A binder for this site had to cover exposed hydrophobic side chains while accommodating the charged groups, amides and open loop backbone beside them. The site lay across helices and loops of a bacterial thioredoxin-like fold domain-containing protein, and the binder was a nanobody. All structures and effects described here were computed, not measured by experiment.

Target sequence: MKIQILGMGCSKCHILFNNTQAALQELGLPAELEKVEDFDRIAQAGVLQTPALRVDGKVILSGQTATVERLKSLLADCQSASSPSGNAQAKH

Starting nanobody: QLQLVESGGGLVQAGGSLRLSCTASGSPDVMGWFRQGPGKEREFVAYIYIPDGSTYYADSVKGRFTISRDNAKNTLYLQMNSLKSEDTAVYYCAAYSRGPDNEIVWGKGTRVTVSS

Predicted starting complex, target first:
Amino acid sequence: MKIQILGMGCSKCHILFNNTQAALQELGLPAELEKVEDFDRIAQAGVLQTPALRVDGKVILSGQTATVERLKSLLADCQSASSPSGNAQAKH
Amino acid sequence: QLQLVESGGGLVQAGGSLRLSCTASGSPDVMGWFRQGPGKEREFVAYIYIPDGSTYYADSVKGRFTISRDNAKNTLYLQMNSLKSEDTAVYYCAAYSRGPDNEIVWGKGTRVTVSS
């Protein structure tokens, strides 16, 4: 799972990055987390508002932050293609 | 809301030169150029970070294209020299303004055709 926080260093960008890192830690997810701060990369990704959360090439949030709990839910949903069920209690 | 108007596209012979312009209706923090050739995905060309004037170029245009800005007119320029047929594309201006909207805005594009 490859996760990118796209934004040019704004306060909302920092909040989203930190909360995503915390969400990954609480879920125990082995994922690559990257900040993308270069305009060419952000614009090329089709992002219209920053910050954006991009998971395996798909933008799932833009123009907003999110709580750690919301991010845990969103990231768990991104795993659903590899998960055997909708039960989120199973360790991966 | 930030708005962008491009101009300067046209037909030019290979080896020739062309200058594109983009006028912004606001005070962006970043302005740049992207292009989309026939049957290709849109690609980065160049951008300028307005607060410090830093410029950035795609490898394919380095040494041939120059990005610059007229601060007084809020206008971005792309000077394109030594044009090649592979430079044929619709050229899009893009800009970013930090808050309250933190948004990236795109122009409608201007067509450049390089004939051999």
């Amino acid at each position: 799972m490859k996760i990118q926080i796209l934004g040019m260093g704004c306060s909302k960008c920092h909040i989203l990055f930190n909360n995503t890192q915390a969400a990954l830690q609480e879920l125990g997810l082995p994922a690559e987390l990257e900040k993308v701060e270069d305009f060419d990369r952000i614009a090329q990704a089709g992002v219209l508002q920053t910050p954006a959360l991009r998971v395996d090439g798909k933008v799932i949030l833009s123009g907003q932050t999110a709580t750690v709990e919301r991010l845990k839910s969103l990231l768990a949903d991104c795993q659903s293609a590899s998960s055997p069920s909708g039960n989120a209690q199973a360790k991966h | 809301q930030l708005q962008l108007v491009e101009s300067g596209g046209g037909l030019v012979q290979a080896g020739g030169s062309l200058r594109l312009s983009c006028t912004a209706s606001g005070s962006p923090d970043v302005m740049g150029w992207f292009r989309q050739g026939p049957g290709k995905e849109r690609e980065f060309v160049a951008y300028i970070y307005i607060p410090d004037g830093s410029t950035y170029y795609a490898d394919s245009v380095k040494g041939r294209f120059t990005i610059s800005r007229d601060n007084a007119k809020n206008t971005l320029y792309l000077q394109m020299n030594s044009l090649k047929s592979e430079d044929t594309a619709v050229y899009y201006c893009a800009a970013y303004s930090r808050g309250p909207d933190n948004e990236i805005v795109w122009g409608k594009g201007t067509r450049v055709t390089v004939s051999s």

Numbering ran sequentially along each chain, without an antibody scheme. In the starting model, target F39 was surrounded by binder V30, F34, Y47, A94, Y96 and I104, while binder N102 and I104 paired backbone to backbone with target T50 and L48. Each step made one swap in the template, the best nanobody up to that point.

Taken on its own, Y47M appeared to disfavor predicted binding strongly. Binder Y47 had rested against target F39 and D40, whereas the methionine variant could not be placed reliably on the target. A flexible thioether was perhaps a poor substitute for a polar-tipped ring beside an acid. The template kept its tyrosine.

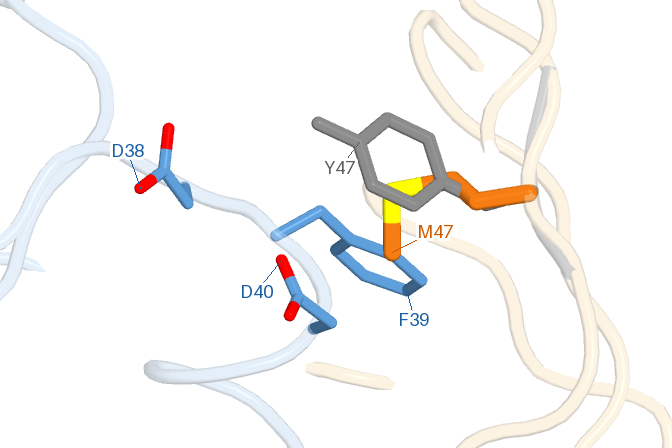
Y47M laid onto the earlier pose, with the old side chain gray, the new one orange, and target D38, F39 and D40 blue. Dashes in these pictures mark polar contacts in a single prediction; the description keeps to bonds found in a majority of the models.

According to the structural model, I104F decreased binding to the target. Like isoleucine, phenylalanine met target F39, I42, A43 and L48 and kept the backbone hydrogen bond to L48. Binder Y96 and N102 gained contacts with target M8 and C10, but binder A94 lost its packing against F39. The ring may have shifted the fit, and it was not kept.

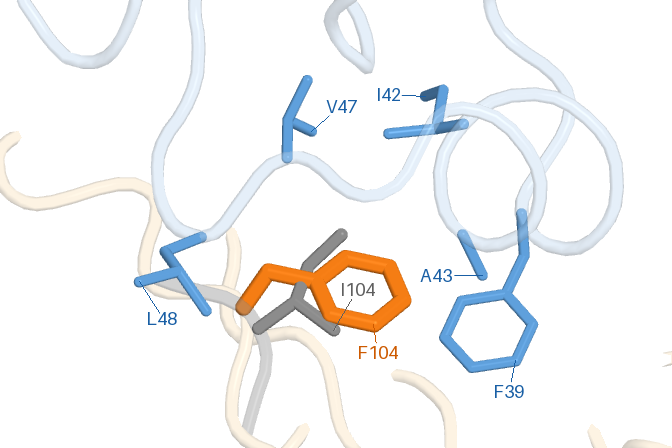
I104F with target F39, I42, A43, V47 and L48.

A95F left the predicted hold on the target looser than the template's. Binder A95 had only grazed target F39, and phenylalanine found no lasting partner. Binder N102 reached target C10, while binder A94 drew back from F39. The added bulk probably disturbed its neighbors without supplying an interaction of its own.

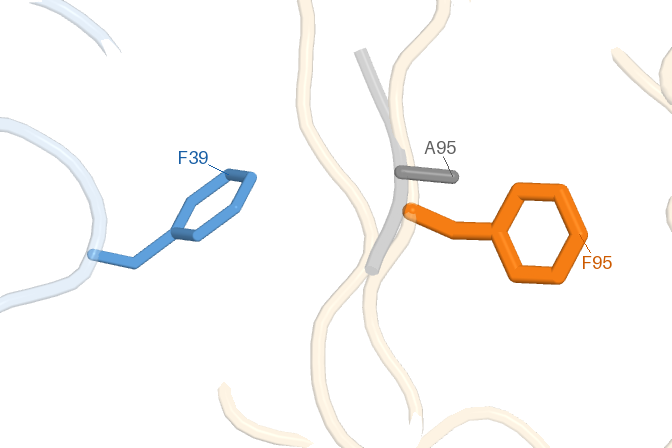
A95F with target F39.

In isolation, Y47K appeared to favor predicted binding. Lysine preserved the tyrosine's packing against target F39 and D40 and added a salt bridge to D40. Binder F34 also met that acid, although binder A94 eased off F39. Lysine plausibly suited both neighbors, offering methylene groups to the ring and a positive charge, which methionine had lacked, to the carboxylate. This variant became the template.

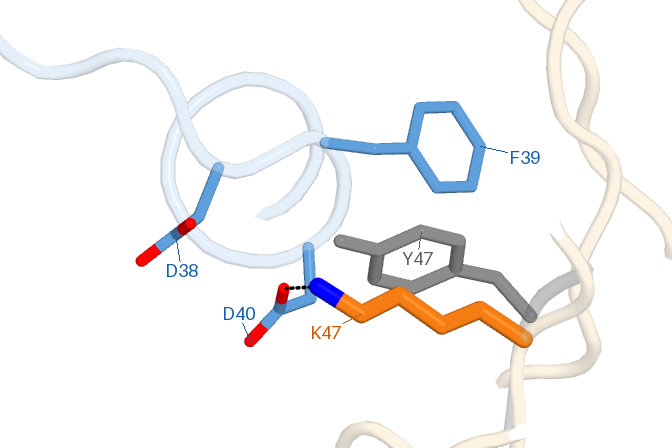
Y47K with target D38, F39 and D40.

In the model, A94F sharply decreased binding. Binder A94 had been in marginal contact with target F39, and with phenylalanine there no dependable arrangement of the complex emerged. A rigid ring may have claimed space needed by the target's own ring, so alanine stayed.

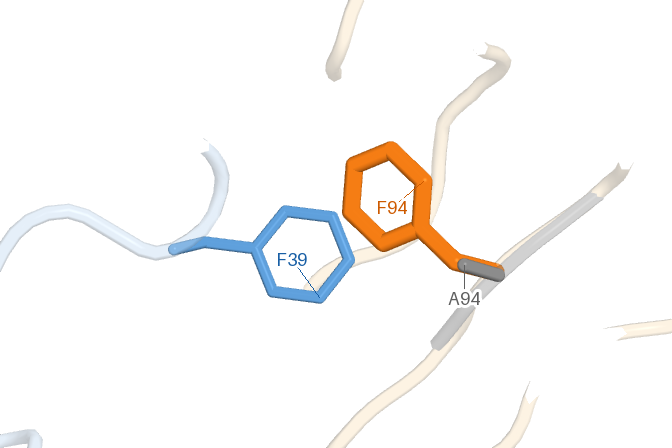
A94F laid onto the earlier pose, with target F39.

G32V left the computed hold far looser than the template's. Binder G32 had lain just within reach of target F39, and the valine variant had no convincing bound position. Glycine's value was probably the room it left, which a branched side chain would have filled.

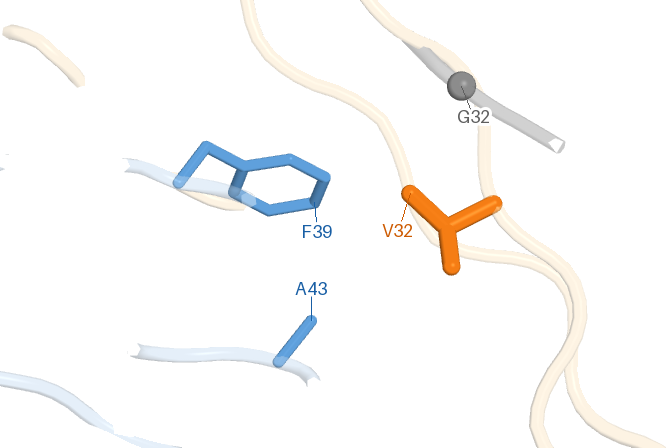
G32V with target F39 and A43.

By itself, Y96Q appeared to weigh heavily against predicted binding. Glutamine still touched target M8 and F39 but lost the tyrosine's hydrogen bond to target T50. The bond from binder R98 to the M8 backbone also disappeared, as did the backbone pairing of binder N102 with T50. A new salt bridge between binder D101 and target K12 did not compensate. The ring may have been bracing the whole binder loop.

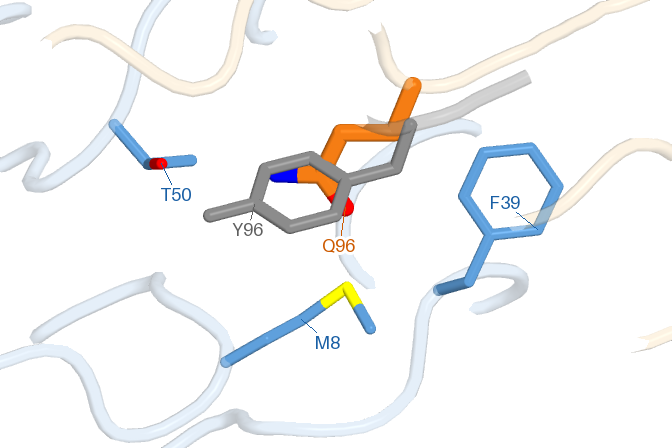
Y96Q with target M8, F39 and T50.

According to the model, I104F decreased binding on the template carrying K47. Its contacts with target F39, I42, A43 and L48 survived, including the backbone bond, but binder K47 no longer packed against target D40. As before, fitting a ring here seemed to exact a price elsewhere in the interface.

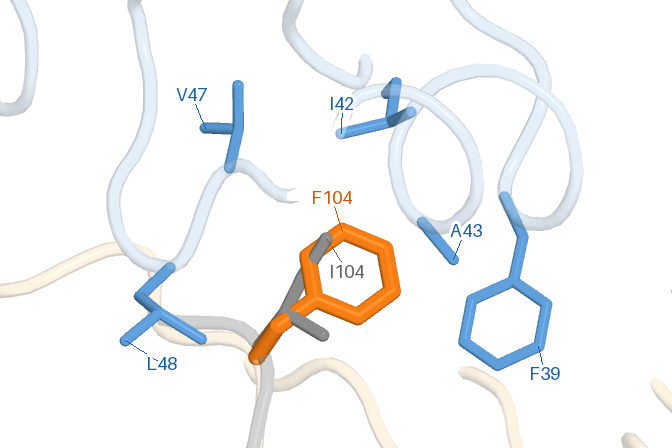
I104F with target F39, I42, A43, V47 and L48.

I104M left the expected hold about as it was. Methionine covered the same hydrophobic patch as isoleucine and kept the backbone bond to target L48, while binder Y96 added packing against target T50. A flexible chain apparently adapted where phenylalanine had not. With no clear gain, the template retained isoleucine.

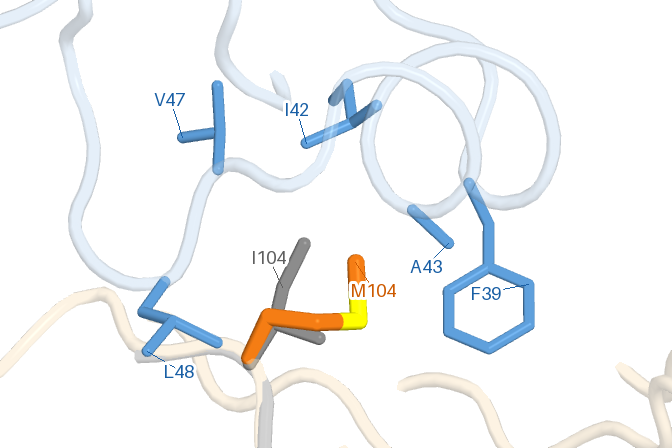
I104M with target F39, I42, A43, V47 and L48.

Taken alone, G32K appeared highly unfavorable to predicted binding. Where glycine had brushed target F39, lysine left the model without a trustworthy complex, despite the target's nearby acids D38 and D40. Together with the valine result, this suggested that space mattered more than charge at this position.

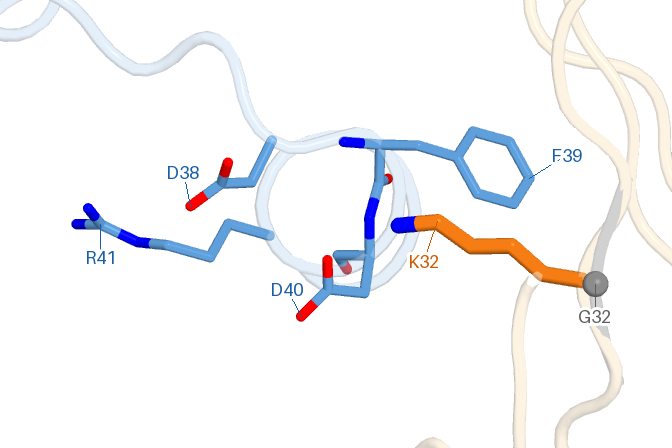
G32K laid onto the earlier pose, with target D38, F39, D40 and R41.

The structural model indicated that E103L increased binding. Glutamate had only skimmed target L48 and Q49, whereas leucine settled against Q49. Binder D101 gained a backbone hydrogen bond to Q49 and binder N102 packed against target T50, though binder I104 lost contact with target F39. Replacing a strongly hydrated carboxylate with hydrocarbon may have let the two loops sit closer. The swap joined K47 in the template.

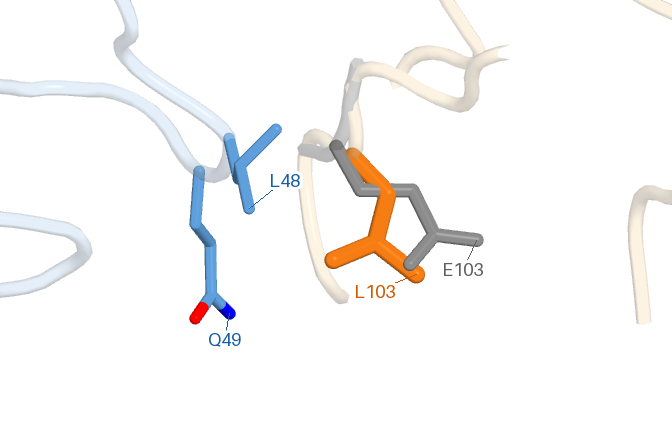
E103L with target L48 and Q49.

Y96F left the predicted hold essentially unchanged. In this template binder Y96 lay against target M8 and F39 without its earlier hydrogen bond to target T50, and phenylalanine made the same contacts. Set beside the glutamine result, this pointed to the ring as the useful part and the hydroxyl as dispensable. Tyrosine was retained.

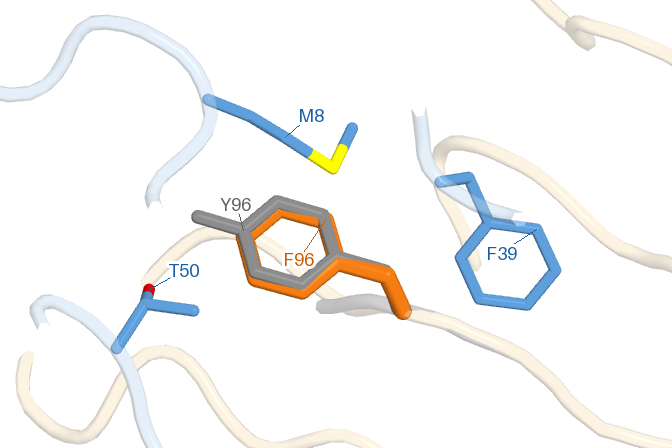
Y96F with target M8, F39 and T50.

On its own, N102L appeared to disfavor modelled binding severely. Leucine kept the asparagine's packing against target C10 and T50 and its backbone pairing with T50. Binder Y96 regained a hydrogen bond to T50, while binder D101 lost its bond to target Q49. That exchange hardly explained so large a drop, though asparagine may have supported a loop shape that leucine could not.

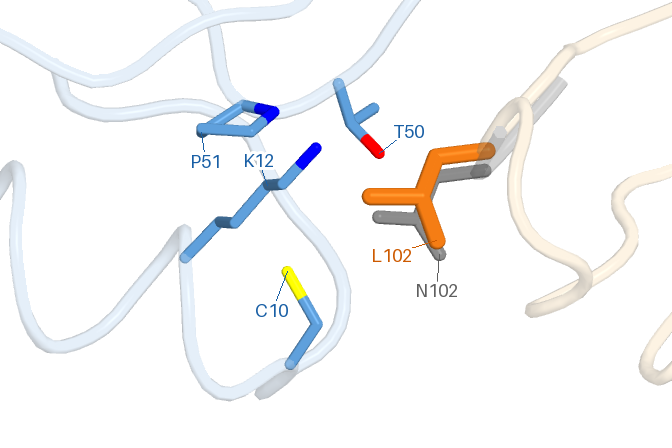
N102L with target C10, K12, T50 and P51.

As modelled, N102Q decreased binding, though less than leucine had. Glutamine preserved the contacts with target C10 and T50 and even added a backbone hydrogen bond to T50. Once again binder Y96 bonded to T50 and binder D101 let go of target Q49. Keeping an amide seemed to soften the loss, but asparagine's shorter reach apparently mattered too, and it stayed.

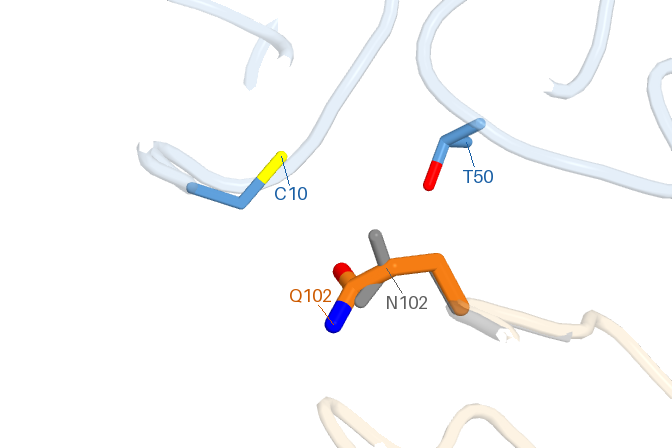
N102Q with target C10 and T50.

P28V left the predicted hold tighter than the template's. Neither proline nor valine made a persistent contact with the target, so the contacts did not explain the gain. Removing proline's backbone constraint might have helped the binder loop bearing V30 to settle. The swap was carried forward with K47 and L103.

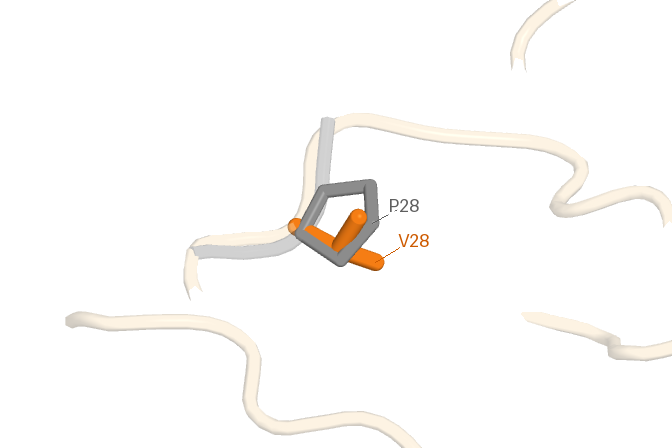
P28V, with no target residue near enough to be drawn.

Considered alone, Y96F appeared neutral for predicted binding on the template carrying V28. Both rings rested against target M8 and F39, which again suggested that the hydroxyl contributed little. The template was left unchanged.

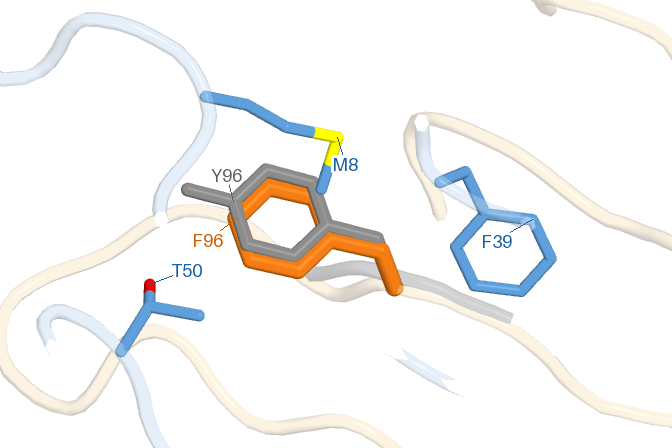
Y96F with target M8, F39 and T50.

According to the model, G99S left binding largely unaffected. Neither residue engaged the target consistently, and the swap was not adopted. Unlike binder G32, this glycine was not next to target F39, and its loop seemed to have room for a small polar side chain.

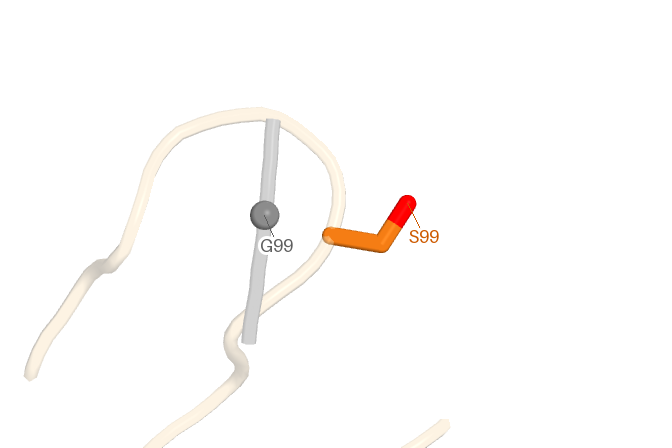
G99S, with no target residue near enough to be drawn.

A94I left the computed hold much as it was. Isoleucine turned alanine's glancing contact with target F39 into real packing. However, binder F34 gave up F39 and met target Q44, and binder I104 lost target A43. The gains and losses may have cancelled, so that this position tolerated a branched chain, unlike a ring, without profiting from it. Alanine remained.

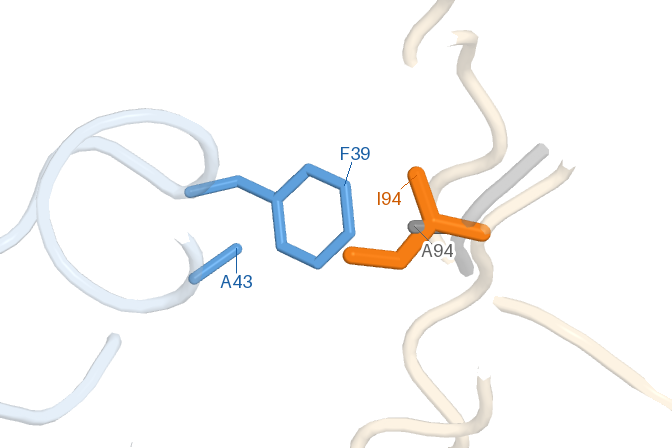
A94I with target F39 and A43.

The best design overall was P28V+Y47K+E103L, which had a confidently modelled interface and ranked far above the start in predicted binding.

Its sequence: QLQLVESGGGLVQAGGSLRLSCTASGSVDVMGWFRQGPGKEREFVAKIYIPDGSTYYADSVKGRFTISRDNAKNTLYLQMNSLKSEDTAVYYCAAYSRGPDNLIVWGKGTRVTVSS

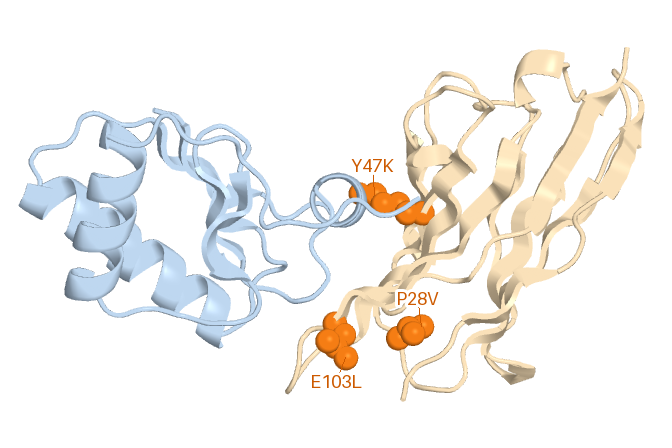
The whole final complex, with the target pale blue, the binder pale orange, and the side chains changed by P28V+Y47K+E103L as orange spheres.

The predictions favored a binder that enclosed target F39 without crowding it. Binder V30, F34, K47 and an aromatic ring at 96, either tyrosine or phenylalanine, lined that enclosure, with glycine at 32 and alanine or isoleucine at 94. Lysine at 47 was preferred beside target D40, which binder F34 and F44 also covered. Around the rim, binder Y49 and R98 hydrogen-bonded to the target backbone at F39 and M8, and binder R42 made a backbone hydrogen bond to target Q44.

Along the target loop from L48 to T50, the models favored backbone pairing through binder 102 and 104, with asparagine at 102 and leucine at 103 against target Q49. Isoleucine or methionine at 104 suited the hydrophobic patch of target I42, A43 and L48, with binder W106 alongside. Valine was preferred to proline at binder 28, for no reason visible in the contacts. The predictions argued against valine or lysine at binder 32, methionine at 47, phenylalanine at 94, 95 or 104, loss of the ring at 96, and leucine or glutamine at 102.